# Shaping a minibinder for 5-formyltetrahydrofolate cyclo-ligase

A phenylalanine sits on a loop of 5-formyltetrahydrofolate cyclo-ligase from Kangiellaceae, offering its aromatic ring to a binder. The same site includes a helix near the target's N terminus, lined with histidine, arginine and lysine. Our 67-residue minibinder reaches across both regions.

Target sequence: MNEAVAQKHYLRTRIKHERLTLTKPFMERAALALLGHASEAKLIEDHHSIAFYLPTRGEISCMPMIEYALKLGKKCYVPKIYPNKKRGMWFLPYSGKESVKEGAFGILEPTSPISKAVRPSELDIIFMPLVAFDLKGNRLGMGGGYYDTVLANIPKHEQPKLIGLAYNLQQVRDIPQEKWDIQMDAVITPSNYRLFDRKPKTPTKPTLTPKP

Starting binder: SMTKKEIRDALIKIIEVLEKMEFNQEFADALVEAGYSKEQRKKILKGQMEAVDAAQLKTLRALERLQ

In silico complex, binder last:
Amino acid sequence: MNEAVAQKHYLRTRIKHERLTLTKPFMERAALALLGHASEAKLIEDHHSIAFYLPTRGEISCMPMIEYALKLGKKCYVPKIYPNKKRGMWFLPYSGKESVKEGAFGILEPTSPISKAVRPSELDIIFMPLVAFDLKGNRLGMGGGYYDTVLANIPKHEQPKLIGLAYNLQQVRDIPQEKWDIQMDAVITPSNYRLFDRKPKTPTKPTLTPKP
Amino acid sequence: SMTKKEIRDALIKIIEVLEKMEFNQEFADALVEAGYSKEQRKKILKGQMEAVDAAQLKTLRALERLQ
């Protein structure tokens, strides 16, 4: 097994299980800290179309941020993954608890039809979950490559801001990267909002399916 | 006998296999085809995911003791 691949598997398992030990009060304070940093930087107030995620399996919660964005009348979107078809991940409207349902694994997913999906170029900001991040702006995800794929081939001037959300414990020294892996513009942790000097990546992830 | 590195590589391989068992869509689809109700499928999938989590943690602890 390649050492970089081995390290990624180790990091995913270690960090996911560390997150599972966090107490509910700690997680609630962390979620509010994210809102505090985002509001101080006016990331929600100054933008109109914003993608978030519905947190699952120990992911840091952006729910206070989504609720604030909805209160301000912002267009909010969350991802839905279509694993049984070659559709990938789509950003669908989110308008509150009535706009979601539990999927097969007890994970909340949007009820909006796929016809209401927006392209990433229509978003000002994408707030992304991650397993680990480093101070170069690299992220380690769950291994499906959904964000890398959905963001491929978007012209630089049409790309949304890419902001990771994480607990402090998810910071690591160095994340092995492939040439097609996206980098973040920033990360928000309970401790701070950190900007990265993001470099454009080769936009196409190798796939079995030809690109248009 | 296995070296420390060989044991570590084997434990990491187990972790990789367990990662592929998380959110097992093929298993979920099979439960639908078998006629389980939505509530029955939720309970079965939750239990399967909890078993995967427990196995991952046990493997992780073994790996950490090796280091």

All structures and outcomes here come from computation, with nothing measured in the laboratory. Each step makes one or two swaps in the current lead, the best binder design so far.

## 1. Ile12 to Phe and Leu60 to Phe

Ile12, in the binder's first helix, rests against target Met1, Ala6 and His9. Leu60, in its third helix, lies against target Tyr10, Thr13 and Arg14. With Phe at both positions, the variant is predicted to behave as a severely compromised binder, so the starting design stays.

Phe12 trades target His9 for Tyr10, Phe60 keeps the leucine's partners, and binder Ile15 loses target Thr13. The rings may be too bulky to lie neatly along the target helix, though neither can be blamed alone.

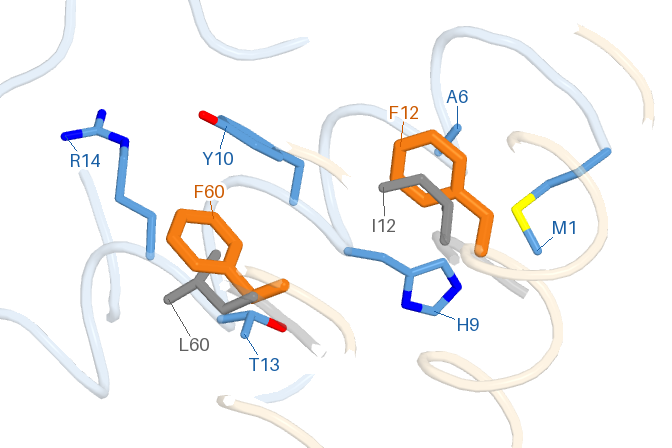
Ile12 to Phe and Leu60 to Phe, with old side chains in gray, new ones in orange, and target Met1, Ala6, His9, Tyr10, Thr13 and Arg14 in blue. Throughout, dashed lines are the polar contacts of just the one model drawn; the text goes by what most predictions agree on, which may be fewer bonds.

## 2. Leu60 to Gln

Binder Leu60, next to target Tyr10, Thr13 and Arg14, now becomes a polar glutamine. Predicted binding goes down, and the swap is dropped.

Gln60 reaches the same neighbors, which points to chemistry as the cause. An amide is costly to withdraw from water, and probably suits the tyrosine ring and the arginine's carbon stem less well than leucine does.

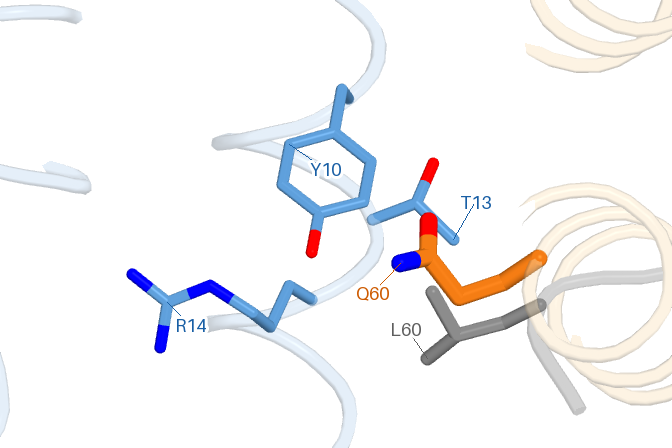
Leu60 to Gln beside target Tyr10, Thr13 and Arg14.

## 3. Gln56 to Val

Gln56, in the binder's third helix, leans on target His17 and hydrogen-bonds to it. Valine here, compared with the current lead, is predicted to reduce affinity sharply, and is not kept.

The variant cannot be placed reliably on the target. Valine is short, branched near the backbone and has no polar tip, so it plausibly lacks both the reach and the chemistry to engage the histidine.

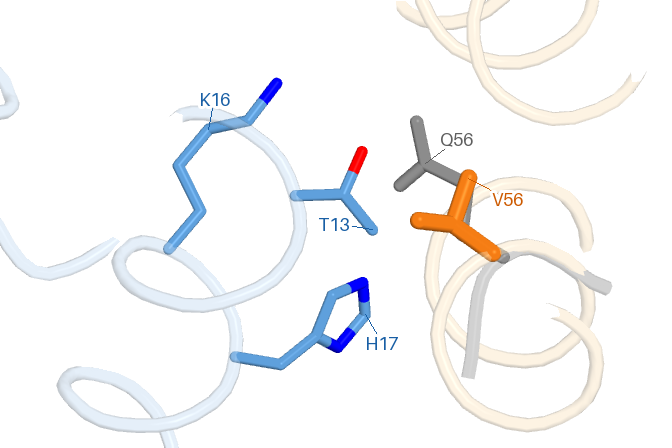
Gln56 to Val, overlaid on the earlier design's pose, with target Thr13, Lys16 and His17.

## 4. Ile15 to Phe and Glu16 to Asn

In the binder's first helix, Ile15 touches target His9 and Thr13, while Glu16 touches target Met1 and His9. What the two swaps do to modelled binding is weaken it greatly, and both are discarded.

No trustworthy bound arrangement emerges. Crowding by the ring and asparagine's poor fit in helices are both possible causes.

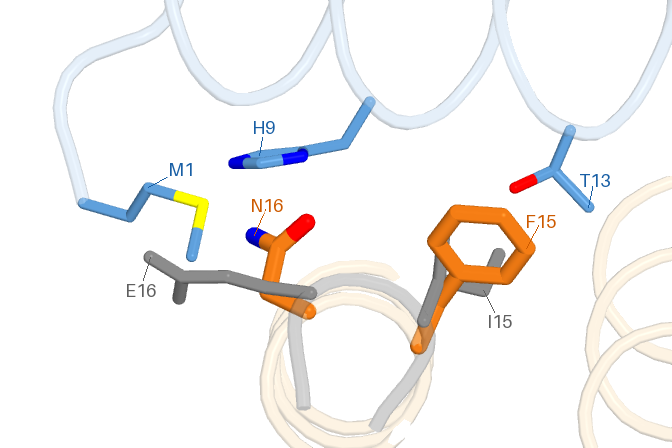
Ile15 to Phe and Glu16 to Asn, overlaid on the earlier design's pose, with target Met1, His9 and Thr13.

## 5. Lys20 to Glu and Arg65 to Lys

Neither Lys20, in the binder's first helix, nor Arg65, in its third, makes lasting contact with the target. The variant is predicted to behave much like the current lead, which stays.

The new side chains also remain unengaged, which probably explains the tolerance. Elsewhere, binder Met49 gains target Arg57 and binder Ile15 loses target Thr13, with no evident net effect.

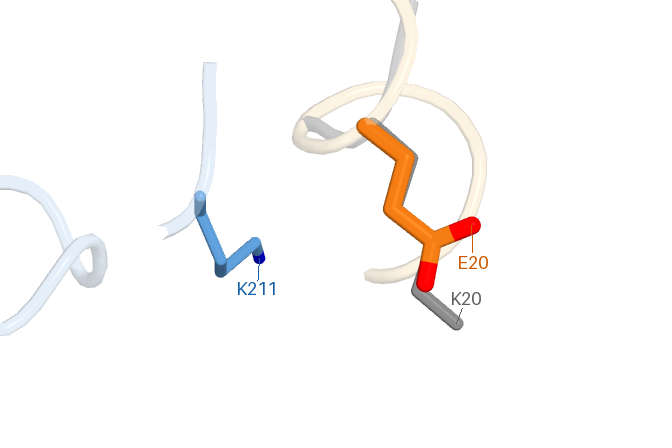
Lys20 to Glu, shown with target Lys211.

## 6. Glu16 to Met

Binder Glu16 lies against target Met1 and His9 without forming a salt bridge. With methionine in its place, computed binding goes up, and this variant becomes the current lead.

Met16 rests on target His9, where a flexible, uncharged chain may cover the ring more cheaply than a carboxylate. Wider shifts could also matter: binder Asp9 now hydrogen-bonds to the backbone of target Met1, and binder Ala28 meets target Phe105. Meanwhile, binder Met49 leaves that ring and binder Glu19 loses its salt bridge to target Arg12.

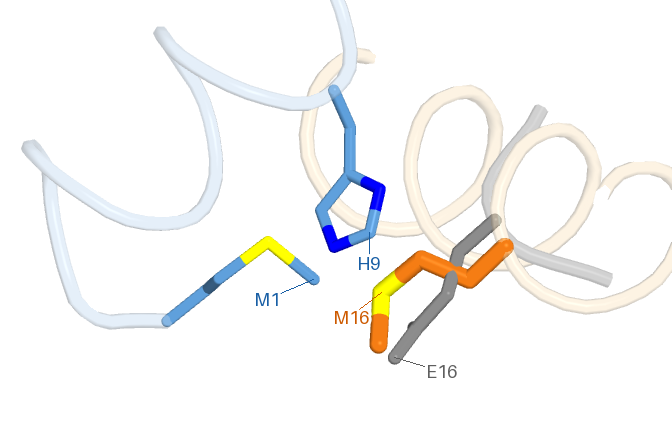
Glu16 to Met beside target Met1 and His9.

## 7. Phe23 to Gly

Phe23, in the loop after the binder's first helix, nestles against target Arg57, Phe105 and Ile107. Glycine, compared with the current lead, is predicted to roughly preserve affinity. Phe23 is retained.

Gly23 only grazes target Phe105, while binder Glu64 gains a hydrogen bond to target Tyr10. The contacts do not readily explain why losing the ring costs so little.

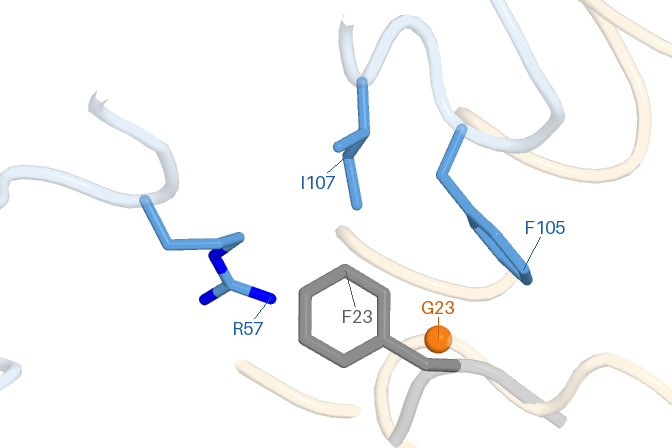
Phe23 to Gly beside target Arg57, Phe105 and Ile107.

## 8. Glu19 to Asp and Gln56 to Met

Each of these binder residues touches and hydrogen-bonds to a target histidine: Glu19, in the first helix, to His9, and Gln56 to His17. What the pair of swaps does to predicted binding is weaken it severely, so neither is adopted.

The shorter Asp19 has no stable partner, and Met56 touches target His17 without the hydrogen bond. Losing these polar links is the likely cause, though their shares cannot be separated.

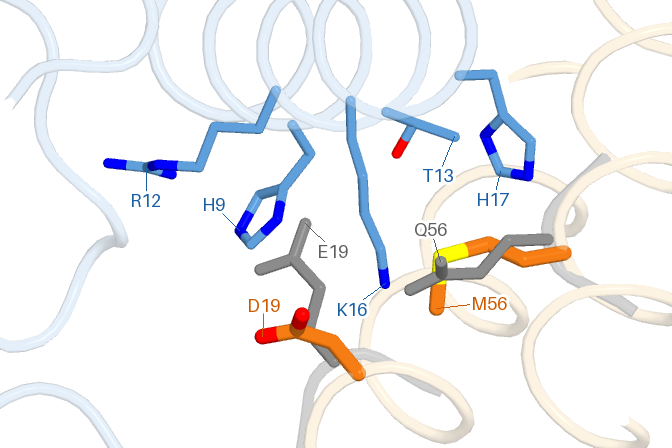
Glu19 to Asp and Gln56 to Met with target His9, Arg12, Thr13, Lys16 and His17.

## 9. Gln56 to Ile

Binder Gln56, the hydrogen-bond partner of target His17, becomes isoleucine. The variant is expected to behave as a much poorer binder, and glutamine stays.

Ile56 merely brushes target Thr13. Binder Ile15 and Glu19 both lose target His9, and new salt bridges elsewhere do not compensate. Val, Met and Ile all lack glutamine's amide, suggesting that this group helps seat the binder on the target helix.

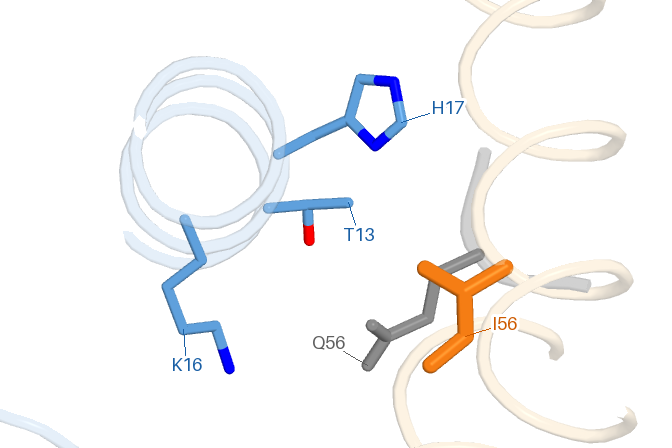
Gln56 to Ile beside target Thr13, Lys16 and His17.

## 10. Phe23 to Tyr

This swap adds a hydroxyl to the binder ring that meets target Arg57, Phe105 and Ile107. Predicted binding rises, and Tyr23 joins Met16 in the current lead.

Tyr23 keeps the same partners and shows no new hydrogen bond, so the benefit may be indirect. Binder Met49, Gln56 and Glu64 gain contacts with target Phe105, Lys16 and Tyr10 respectively, while binder Asp53 loses its salt bridge to target Arg57.

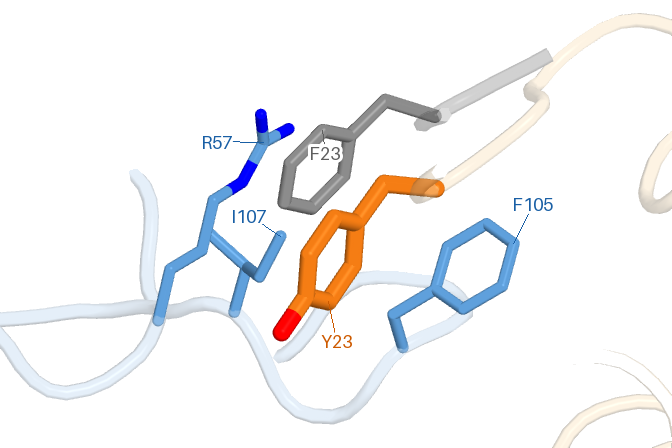
Phe23 to Tyr beside target Arg57, Phe105 and Ile107.

## 11. Lys20 to Glu

Binder Lys20, still without a regular target partner, has its charge reversed, this time as a single swap. Compared with the current lead, this is predicted to preserve affinity, and it is not carried forward.

Glu20 finds no partner either, so charge here appears to matter little.

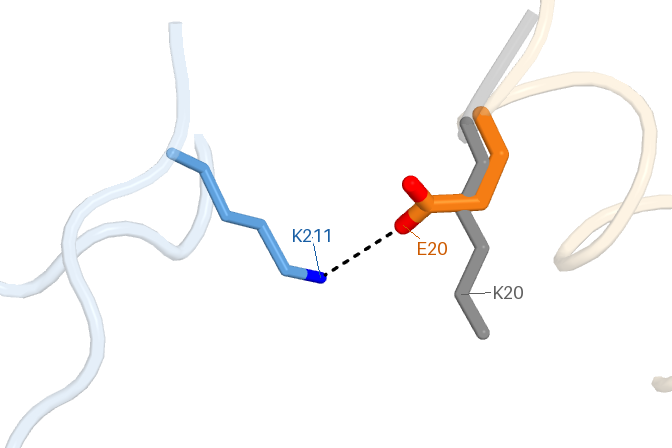
Lys20 to Glu, shown with target Lys211.

## 12. Glu19 to Tyr and Asn24 to Ser

Binder Glu19 hydrogen-bonds to target His9, while Asn24, in the binder's loop, skims target Phe105. These swaps greatly weaken modelled binding and are set aside.

Ser24 keeps the same light touch. Tyr19 leaves target His9 for Arg12 and Met142, hydrogen-bonding to the latter's backbone, and binder Asp9 lets go of target Met1. As in step 8, losing the histidine link is a plausible cause, but the second swap prevents a firm verdict.

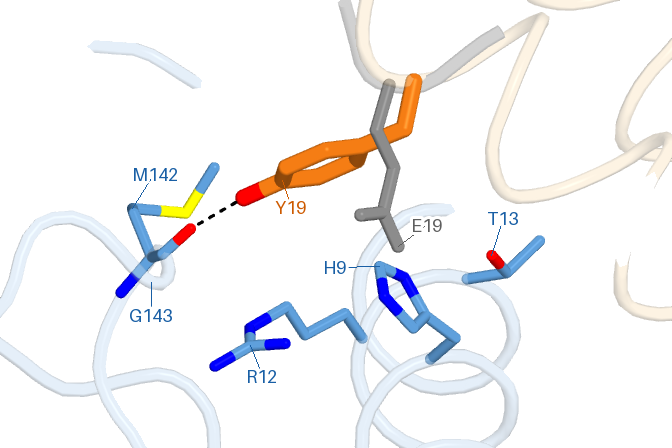
Glu19 to Tyr with target His9, Arg12, Thr13, Met142 and Gly143.

## 13. Ile15 to Leu and Leu45 to Glu

Binder Ile15 touches target His9 and Thr13, and Leu45, in the binder's third helix, lies on target Ala104 and Phe105. The variant is predicted to behave as an improved binder, and both swaps enter the current lead.

Glu45 keeps the leucine's contacts and adds a hydrogen bond to the backbone of target Phe105: its carbon stem can pack while its tip accepts the bond. Leu15 retains only target Thr13, but leucine generally suits helices better than isoleucine. Either swap could supply the gain.

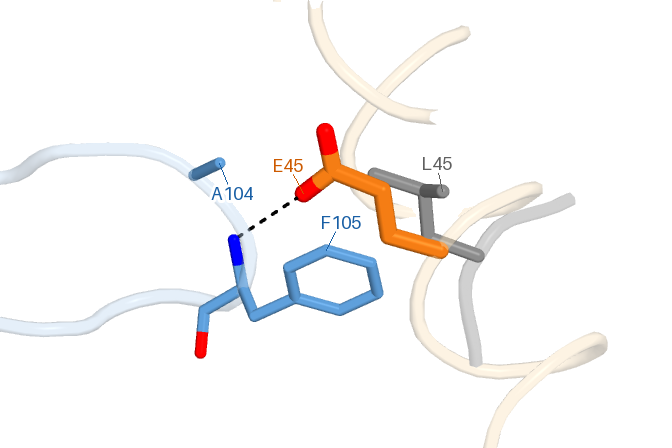
Leu45 to Glu beside target Ala104 and Phe105.

## 14. Lys20 to Ala

Binder Lys20, which has no persistent hold on the target, is trimmed to alanine. Computed binding stays put, and so does the current lead.

Ala20 is likewise unengaged, supporting the view that this position lies outside the working interface.

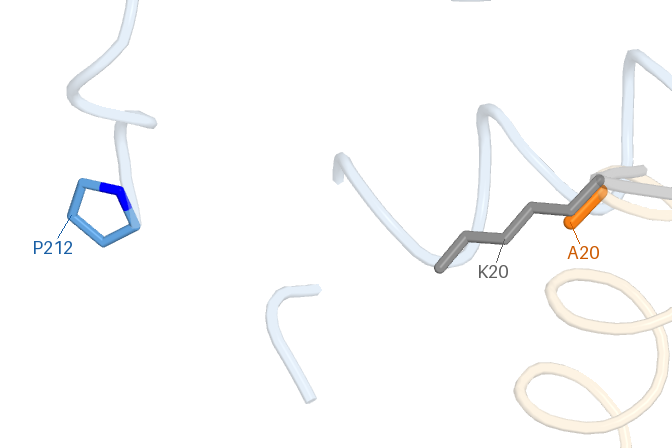
Lys20 to Ala, shown with target Pro212.

## 15. Leu60 to Ile

In the current lead, Leu60 contacts target Tyr10, Thr13, Arg14 and His17. Its isomer isoleucine is predicted to leave affinity about the same, and leucine is kept.

Ile60 holds all those partners except His17, and binder Ile12 picks up target His9. Read alongside the Gln and Phe variants, this suggests a patch suited to a medium-sized aliphatic side chain.

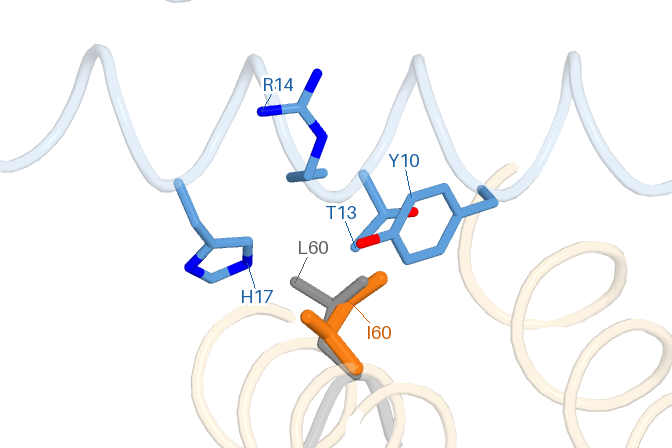
Leu60 to Ile beside target Tyr10, Thr13, Arg14 and His17.

## 16. Tyr23 to Asp

Binder Tyr23, set against target Arg57, Phe105 and Ile107, gives way to a small acid. What this does to predicted binding is leave it essentially as is, so tyrosine remains.

Asp23 touches the same residues and forms a salt bridge with target Arg57. That charge pairing may make up for the missing ring.

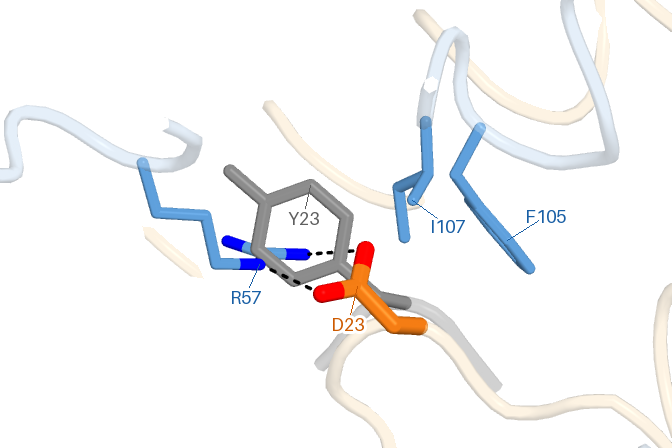
Tyr23 to Asp beside target Arg57, Phe105 and Ile107.

## 17. Asp53 to Glu

Asp53, in the binder's third helix, now forms a salt bridge with target Lys16. The longer glutamate gives a variant expected to bind much like the current lead, and it is not adopted.

Glu53 rests on target Leu20 instead, and binder Gln56 also loses its contacts with target Lys16. Those links seem to be dispensable, or else offset by the new packing.

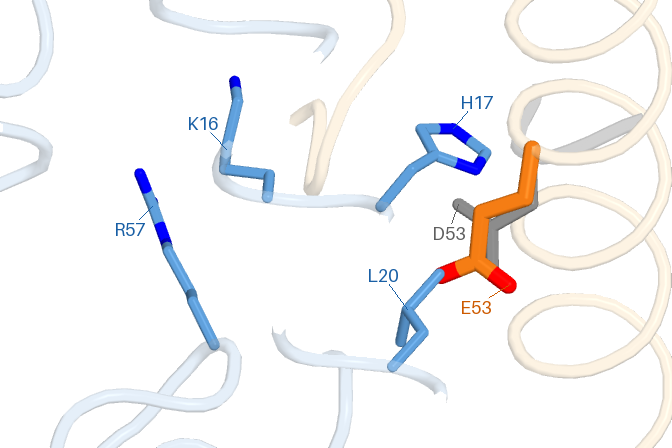
Asp53 to Glu with target Lys16, His17, Leu20 and Arg57.

## What this target wants from a binder

The best design overall is the lead from step 13, carrying Ile15 to Leu, Glu16 to Met, Phe23 to Tyr and Leu45 to Glu. It is predicted to bind far better than the start, with a confidently modelled interface.

Final binder: SMTKKEIRDALIKILMVLEKMEYNQEFADALVEAGYSKEQRKKIEKGQMEAVDAAQLKTLRALERLQ

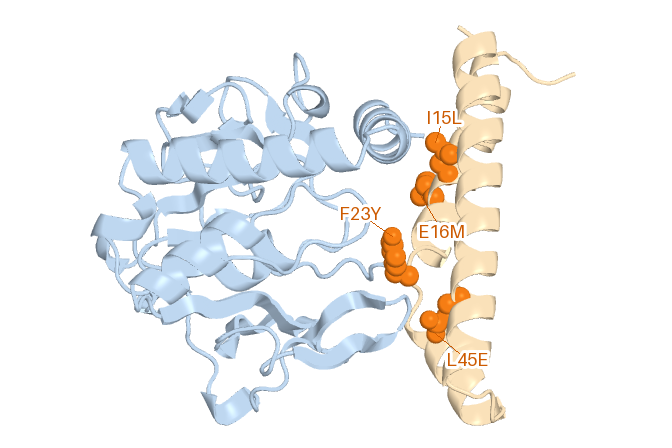
The whole final complex, with the target in pale blue, the binder in pale orange, and side chains that differ from the start as orange spheres.

Along the target helix, the predictions favor hydrogen-bond partners for the histidines. The clearest case is binder Gln56 at target His17. Binder Glu19 at target His9 also looks important, though it is only changed alongside other swaps. Around them, the preferred side chains are nonpolar and moderate in size: binder Met16 on target His9, Leu or Ile at binder position 60, and probably aliphatic residues at 12 and 15.

At the target's Phe105 loop, the favored design uses Glu45 to combine packing with a backbone hydrogen bond. Binder position 23 is permissive: Tyr outranks Phe, yet Asp does about as well as Tyr. Binder position 53 accepts either acid, and position 20 tolerates Lys, Glu or Ala.

The predictions argue against hydrophobic replacements for binder Gln56 and against a polar amide at position 60. Less certainly, because the evidence comes from paired swaps, they also disfavor shortening or enlarging binder Glu19 and placing aromatic rings at binder positions 12, 15 and 60.